User: Which surface of the toxin RelE from Alteromonadales does this minibinder cover?

Target: MTEKLKNKHVGTHFTVEHCDKAIDSFEDALVSVSPHKKKKTVTNAIIQLIDRLANGKRMSKENFPQEGNLPQGKGKFNAFKKIPVRAYCWLSTKHPNTYFISHYTYKDKQKLDKRDIDKVHANWNSKEK

Starting binder: GKMTWEEFKKRFIEAADFESEDSKEFMESILDNMKDSTDIAKSLEKLAELAIDIMIEDFGEPNKEKIEEVRNFIKESIEKLKQ

This is the structural model for those sequences.
């Protein structure tokens, strides 16, 4: 793949940084994307959304909805939605101007999975505690 | 006087008066995660600059008077949120 999904994306307003194993989870989610040539389209779309967020550009509810609650009343997490591969992320309190991408998953269903919530919470605890 | 976080959020969204619903909701999502910032003054100053950039994106040009209203509101709010 010629994609440039980097561990850390620095923009004008935010840093968007992957949690441990988040990029591995992206590769795992891409396995489910068919046909094979669509994997590049999905990767490019993800990179574009990350760059848009990092530069503080307007994010739409369709592409960047709030999905669920972070632990301890610490706010909510978002998804990059309109793609068959979703990324879950949150805005850090401990790390200034940083969004952490928790993980990616393949979604062929609309509903937020408890497994995804649990992963977000575990990664949040690792980065924010 | 004191200001609650919810009062701040409401009044900030009113002051910025974002042109698009997407911009409003994006800013609300950021505000929801800022409540317990370790450095509220620095966080709100950065928020102001983000909001101004989004206001310009939405209108296509700077509105100097509105921008100054947002900056002034943030400055005043920092002191009220500390109390």
């Amino acid at each position: 793949m010629t994609e440039k999904l980097k561990n850390k994306h620095v923009g004008t307003h935010f840093t968007v940084e992957h949690c441990d194993k988040a990029i591995d989870s992206f590769e795992d989610a891409l396995v489910s994307v068919s046909p094979h040539k669509k994997k590049k389209t999905v990767t490019n779309a993800i990179i574009q959304l990350i760059d848009r967020l990092a530069n503080g550009k307007r994010m739409s509810k369709e592409n960047f909805p709030q999905e669920g609650n972070l632990p301890q009343g610490k706010g909510k997490f978002n998804a990059f939605k309109k793609i068959p591969v979703r990324a879950y992320c949150w805005l850090s309190t401990k790390h200034p101007n940083t969004y952490f991408i928790s993980h990616y998953t393949y979604k062929d269903k609309q509903k937020l999975d408890k497994r995804d919530i649990d992963k977000v919470h575990a990664n949040w605890n690792s980065k924010e505690k | 006087g004191k200001m609650t976080w919810e009062e701040f959020k409401k009044r900030f969204i009113e002051a910025a008066d974002f042109e698009s619903e997407d911009s409003k909701e994006f800013m609300e999502s950021i505000l929801d995660n800022m409540k317990d910032s370790t450095d509220i003054a620095k966080s709100l100053e950065k928020l102001a600059e983000l909001a101004i950039d989004i206001m310009i994106e939405d209108f296509g040009e700077p509105n100097k008077e509105k921008i100054e209203e947002v900056r002034n509101f943030i400055k005043e709010s920092i002191e009220k949120l500390k109390q």

Expert: Its second and third helices cover a patch made mostly of loops, running from the target's His13 and Phe14 across Gly56 and Arg58 to Leu91 on a strand. All structures and binding outcomes here are computed rather than measured. Each variant is compared with the best design so far, the template.

User: After D32E and N33H, how does binding compare with the template's?

Expert: It is predicted to be far worse. Binder residue 32 loses its faint contact with the target's Gln66 and Gly75. The binder's His33 still touches the target's Leu91, trading a hydrogen bond to the Lys76 backbone for bonds to those of Lys74 and Leu91. These shifts hardly explain so large a drop.

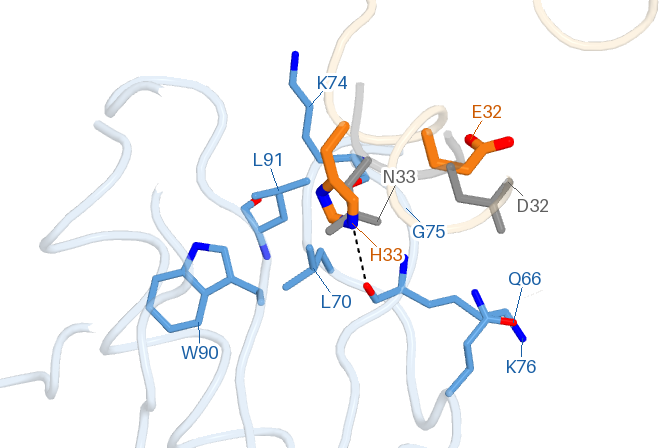
N33H and D32E near the target's Lys74, Lys76 and Leu91, with old side chains gray, new ones orange and target residues blue. Here and below, any dashes link polar atoms that lie close in one sampled model; the description keeps to bonds found in a majority of the models.

User: Do E25R, N33T and E57L leave binding better or worse?

Expert: Far worse, by prediction, with no reliable placement on the target. Leucine cannot keep the salt bridge from the binder's Glu57 to the target's Arg52, and the binder's Arg25 may repel the target's Lys61.

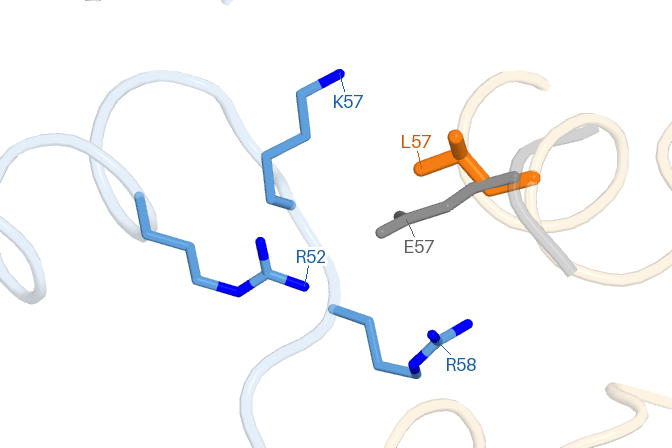
E57L, overlaid on the template's pose, near the target's Arg52, Lys57 and Arg58.

User: Do M34Y, I54N and E57Y raise, lower or preserve binding?

Expert: They raise predicted binding, and this variant becomes the template. The binder's Ile54 only grazed the target's Gly56, whereas Asn54 hydrogen-bonds to the backbone of Gly56 and Arg58. Its Tyr57 gives up the salt bridge to the target's Arg52 but lies against Arg58, and its Tyr34 brushes the target's Phe14 and Asn97. An amide suits exposed loop backbone, though no mutation can be credited alone.

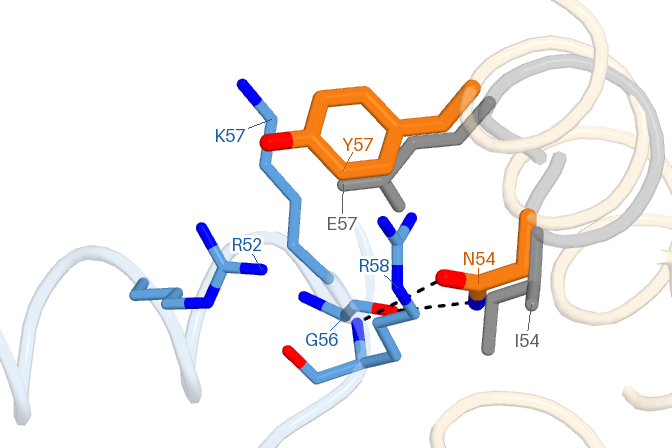
E57Y and I54N near the target's Arg52, Gly56 and Arg58.

User: With F26I and D53S, would the binder hold on more firmly?

Expert: No, far less firmly in the prediction, which finds no dependable pose. In the template, the binder's Phe26 rests on the target's Leu53 and Arg58, and its Asp53 hydrogen-bonds to the target's His13. Smaller replacements may fall short of these partners.

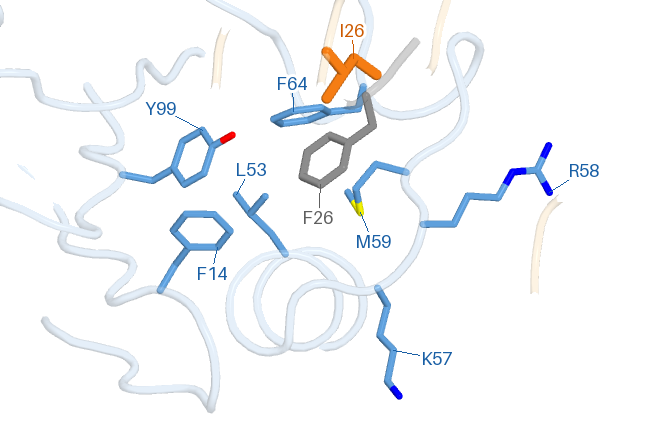
F26I near the target's Leu53, Arg58 and Phe64.

User: How do D22G, N33S and E49D change binding?

Expert: They sharply erode predicted binding. The binder's Asp22 lay against the target's Arg58 and Ser60, while glycine only skims that loop. Its Ser33 loses the hydrogen bond to the target's Leu91 backbone, perhaps being too short, and its Ile30 leaves Leu91 too. Binder residue 49 still just grazes the target's His13.

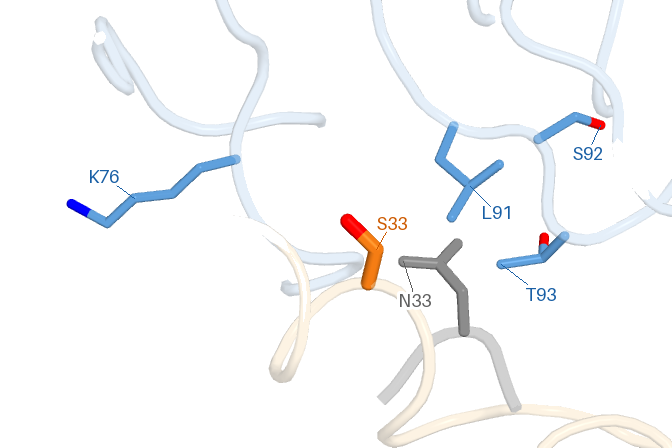
N33S near the target's Leu91, Ser92 and Thr93.

User: Does binding survive I30V, N33H and L50F intact?

Expert: No, it is predicted to weaken greatly, and the pose is uncertain. The binder's Ile30 and Asn33 both met the target's Leu91, which valine may reach less well. A rigid ring at binder position 50 might crowd the target's His13, Phe14 and Gly56, where leucine fits.

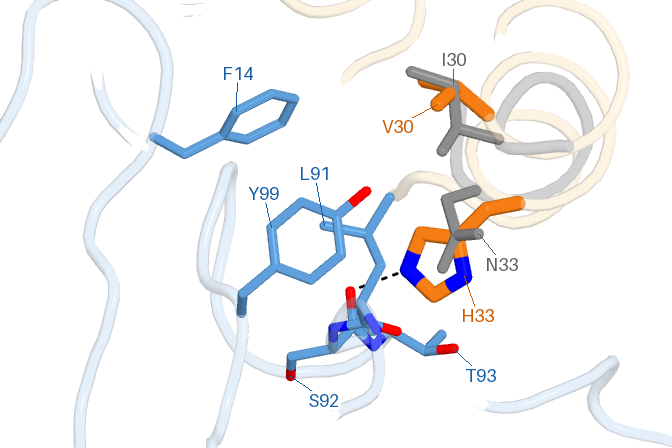
N33H and I30V near the target's Phe14 and Leu91.

User: How does a variant with S23F, F26A and E49R compare?

Expert: It is expected to bind far worse, with no credible arrangement. Alanine removes the binder's ring from the target's Leu53 and Arg58, probably leaving a gap, while phenylalanine adds bulk where the binder's small Ser23 touched Arg58.

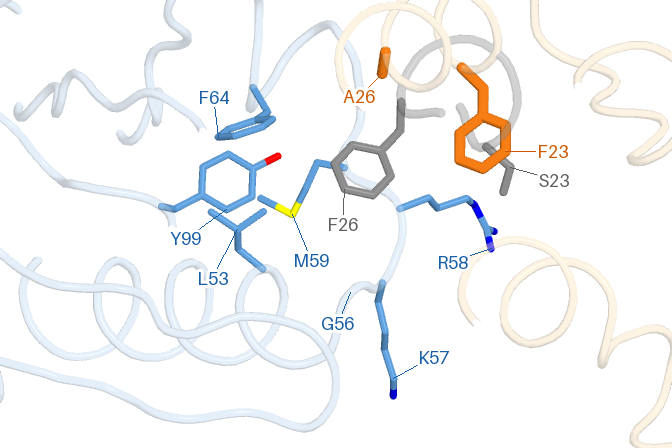
F26A and S23F, overlaid on the template's pose, near the target's Leu53 and Arg58.

User: Is binding better or worse with D22E, N33S and D53E?

Expert: Far worse in the prediction, despite new salt bridges from the binder's Glu22 and Glu53 to the target's Arg58 and Lys57, respectively. The binder loses its hydrogen bonds to the target's His13 and Leu91 backbone, and its Ser23 leaves Arg58. Exposed charge pairs may be poor compensation.

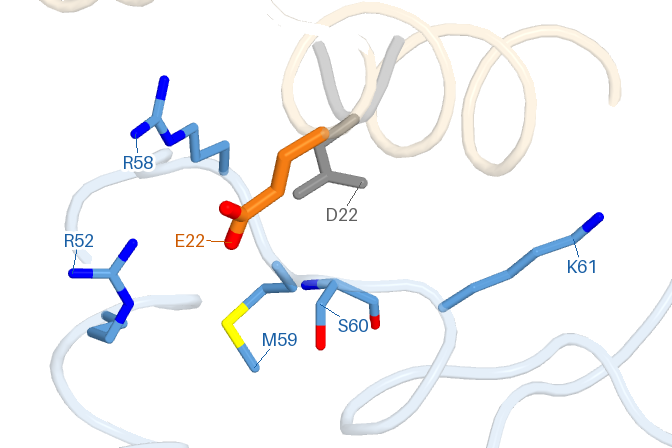
D22E near the target's Arg58 and Ser60.

User: Do S29N, L50M and D53K raise, lower or preserve binding?

Expert: They lower predicted binding steeply, leaving the placement unresolved. The binder's Leu50 and Asp53 both engaged the target's His13. Methionine is floppier than leucine, and lysine cannot accept a hydrogen bond as aspartate can, so either may loosen that contact.

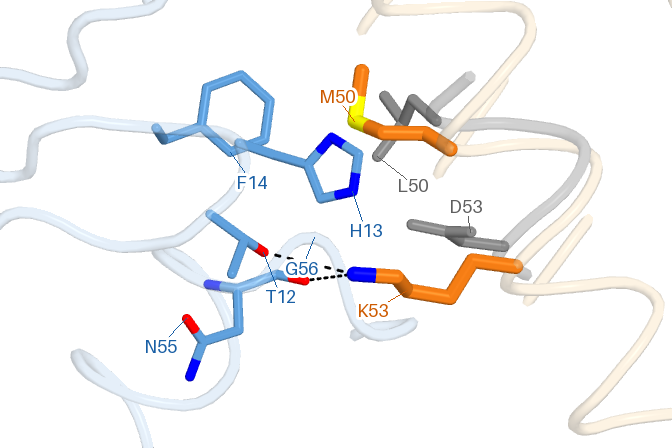
L50M and D53K near the target's His13, Phe14 and Gly56.

User: Would D22V and F26L give a firmer hold?

Expert: No, a far weaker one is predicted, without a trustworthy pose. Valine removes the binder's negative charge beside the target's Arg58 and Ser60. Leucine stays hydrophobic but lacks the flat face that may suit the target's Leu53 and Arg58.

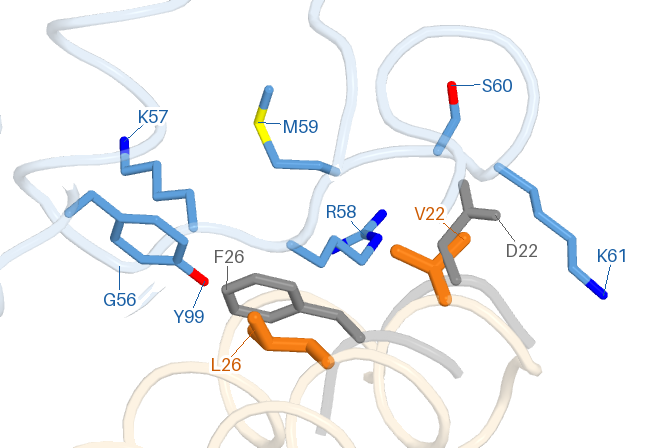
F26L and D22V, overlaid on the template's pose, near the target's Arg58 and Ser60.

User: What do F26R, L50Y and D58L do to binding?

Expert: They severely erode predicted binding, and no clear complex emerges. The binder's Asp58 formed a salt bridge with the target's Arg58. Removing that acid and putting arginine at binder position 26 plausibly turns attraction into repulsion.

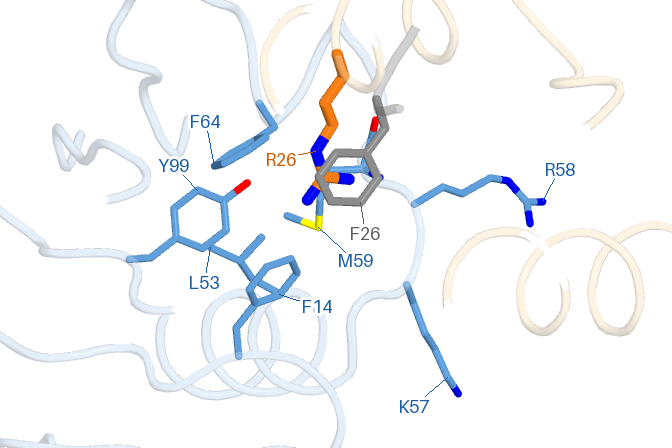
F26R, overlaid on the template's pose, near the target's Leu53 and Arg58.

User: Does binding come through N54Y and Y57E intact?

Expert: No, predicted binding weakens greatly. The binder's Tyr54 touches the target's Gly56 and Arg58 without asparagine's backbone hydrogen bonds, and its restored Glu57 only brushes the target's Lys57 and Arg58. The binder's Ser20, Asp22 and Ser23 also lose contacts with Arg58, suggesting that the residues around this arginine depend on one another.

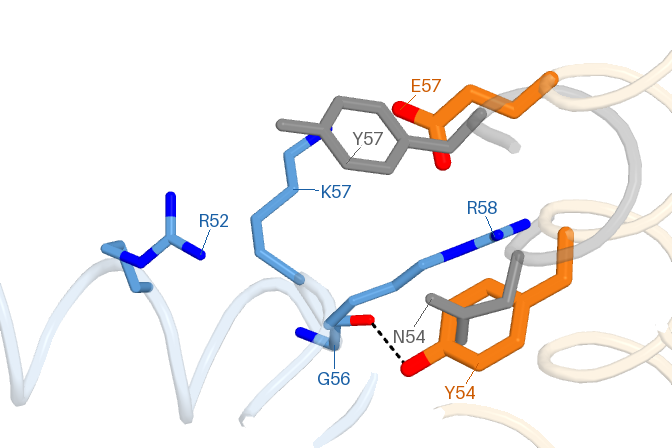
N54Y and Y57E near the target's Gly56, Lys57 and Arg58.

User: Following S23N, F26L and L50F, how does the binder compare?

Expert: It is predicted to bind far worse, with no settled position. The binder's Ser23 and Phe26 both touched the target's Arg58, and its Leu50 sat against the target's Phe14. Exchanging leucine and phenylalanine preserves hydrophobicity, so shape may matter, though S23N could also contribute.

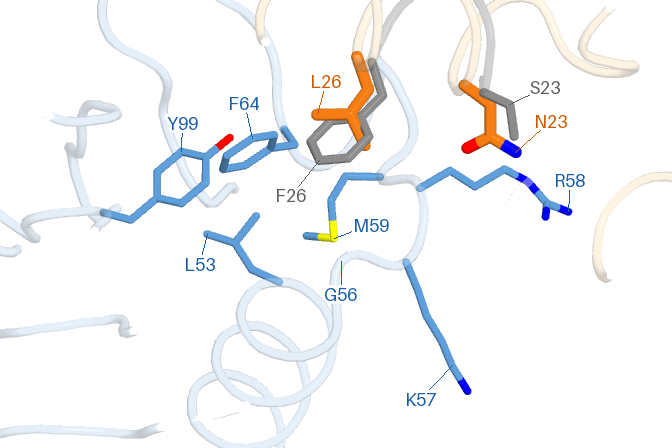
F26L and S23N, overlaid on the template's pose, near the target's Leu53 and Arg58.

User: With L50R, D53L and N54L, does the binder fare better or worse than the template?

Expert: Far worse, as modelled, and the pose is unreliable. The binder gains a charge where it met the target's Phe14, while the leucine side chains cannot hydrogen-bond to the target's His13 or to the backbone of its Gly56 and Arg58. The polarity seems mismatched throughout.

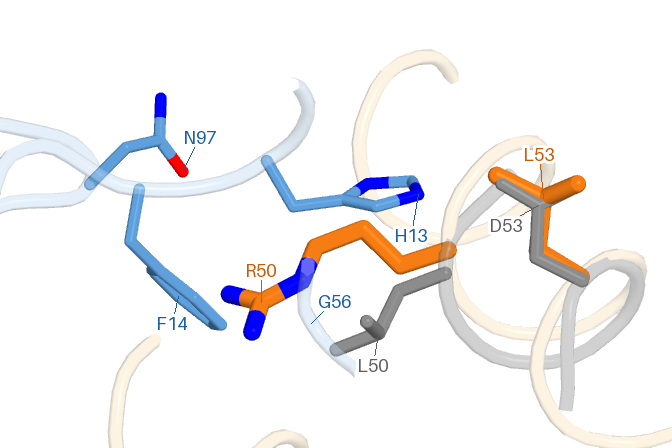
L50R and D53L, overlaid on the template's pose, near the target's His13, Phe14 and Gly56.

User: Is binding raised, lowered or preserved by S29D, N33D and Y57E?

Expert: It is greatly lowered in the prediction, with no convincing placement. Aspartate lacks the amide of the binder's Asn33, which bonded to the target's Leu91 backbone, and Y57E removes the ring from the target's Arg58. Extra negative charge apparently cannot compensate, despite nearby basic residues.

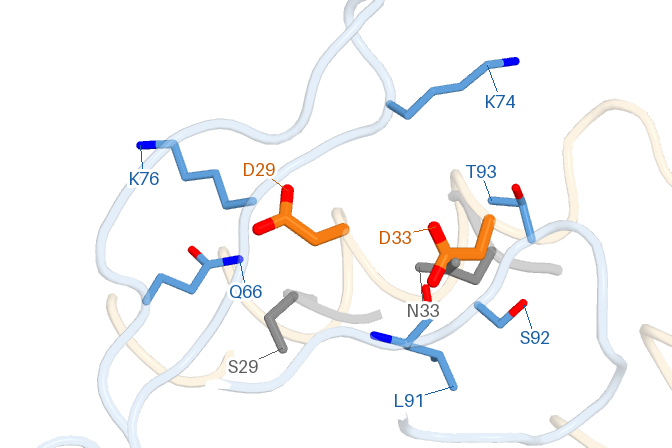
N33D and S29D, overlaid on the template's pose, near the target's Gln66, Lys76 and Leu91.

User: Would the binder grip more firmly with S20A, L50H and D58Q?

Expert: No, its predicted grip is far weaker and its position doubtful. The mutations remove the hydroxyl of the binder's Ser20 and the charge of its Asp58, both partners of the target's Arg58. Histidine may also be too polar beside the target's Phe14.

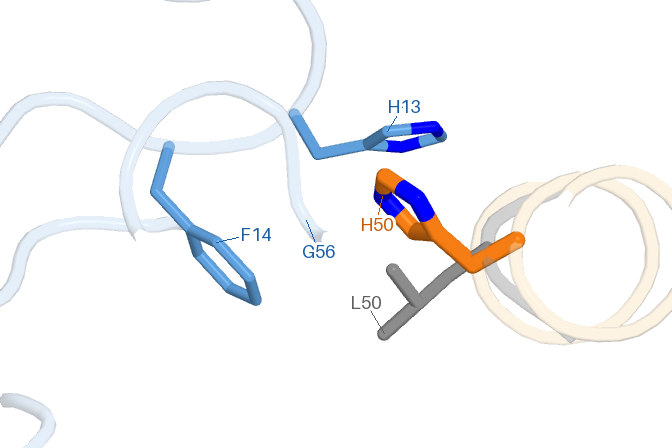
L50H, overlaid on the template's pose, near the target's His13, Phe14 and Gly56.

User: How do K46F and E49K affect binding?

Expert: They boost predicted binding, making this variant the template. The binder's Lys46 only grazed the target's Asn97, whereas Phe46 nestles against His13, Phe14 and Asn97. Its Lys49 rests on the target's His13, which glutamate merely brushed, and its Tyr34 gains a hydrogen bond to Asn97. Covering the target's rings probably helps, though the mutations' shares cannot be separated.

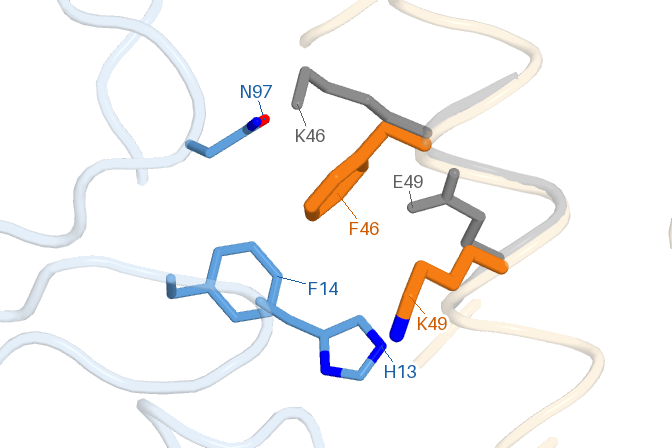
K46F and E49K near the target's His13, Phe14 and Asn97.

User: Does binding survive F46M, N54E and D58T?

Expert: No, it is predicted to weaken greatly. The binder's Met46 keeps phenylalanine's partners, so the trouble may lie around the target's Arg58. The binder's Glu54 swaps backbone hydrogen bonds for a salt bridge to that arginine, its Thr58 makes no lasting contact, and its Asp22 and Phe26 slip off Arg58.

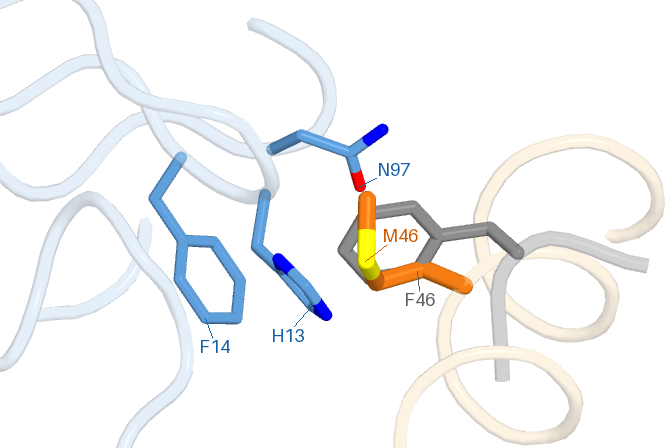
F46M near the target's His13, Phe14 and Asn97.

User: Which design is best overall?

Expert: The template carrying M34Y, I54N, E57Y, K46F and E49K. It is predicted to bind far better than the start, with a confidently modelled interface.

Final binder: GKMTWEEFKKRFIEAADFESEDSKEFMESILDNYKDSTDIAKSLEFLAKLAIDNMIYDFGEPNKEKIEEVRNFIKESIEKLKQ

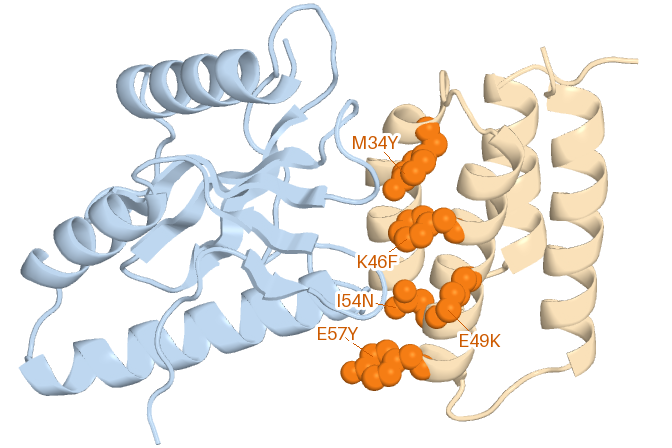
The final complex, with the target pale blue, the binder pale orange and side chains differing from the start as orange spheres.

User: What does this target want from a binder?

Expert: The predictions favor surrounding the target's Arg58 with the binder's small polar Ser20 and Ser23, acidic Asp22 and Asp58, and aromatic Phe26 and Tyr57, while its Asn54 bonds to the loop backbone. Around the target's His13, Phe14 and Asn97, they favor the binder's hydrophobic Phe46 and Leu50, long-chained Lys49, and hydrogen-bonding Asp53 and Tyr34. The target's Leu91 suits the binder's Ile30 and the amide of its Asn33.

Because mutations come in groups, individual preferences remain inferences. Still, the predictions argue against replacing the binder's Phe26, Asn33 or Leu50, even conservatively, removing its acids beside the target's Arg58, or trading hydrogen bonds for new salt bridges.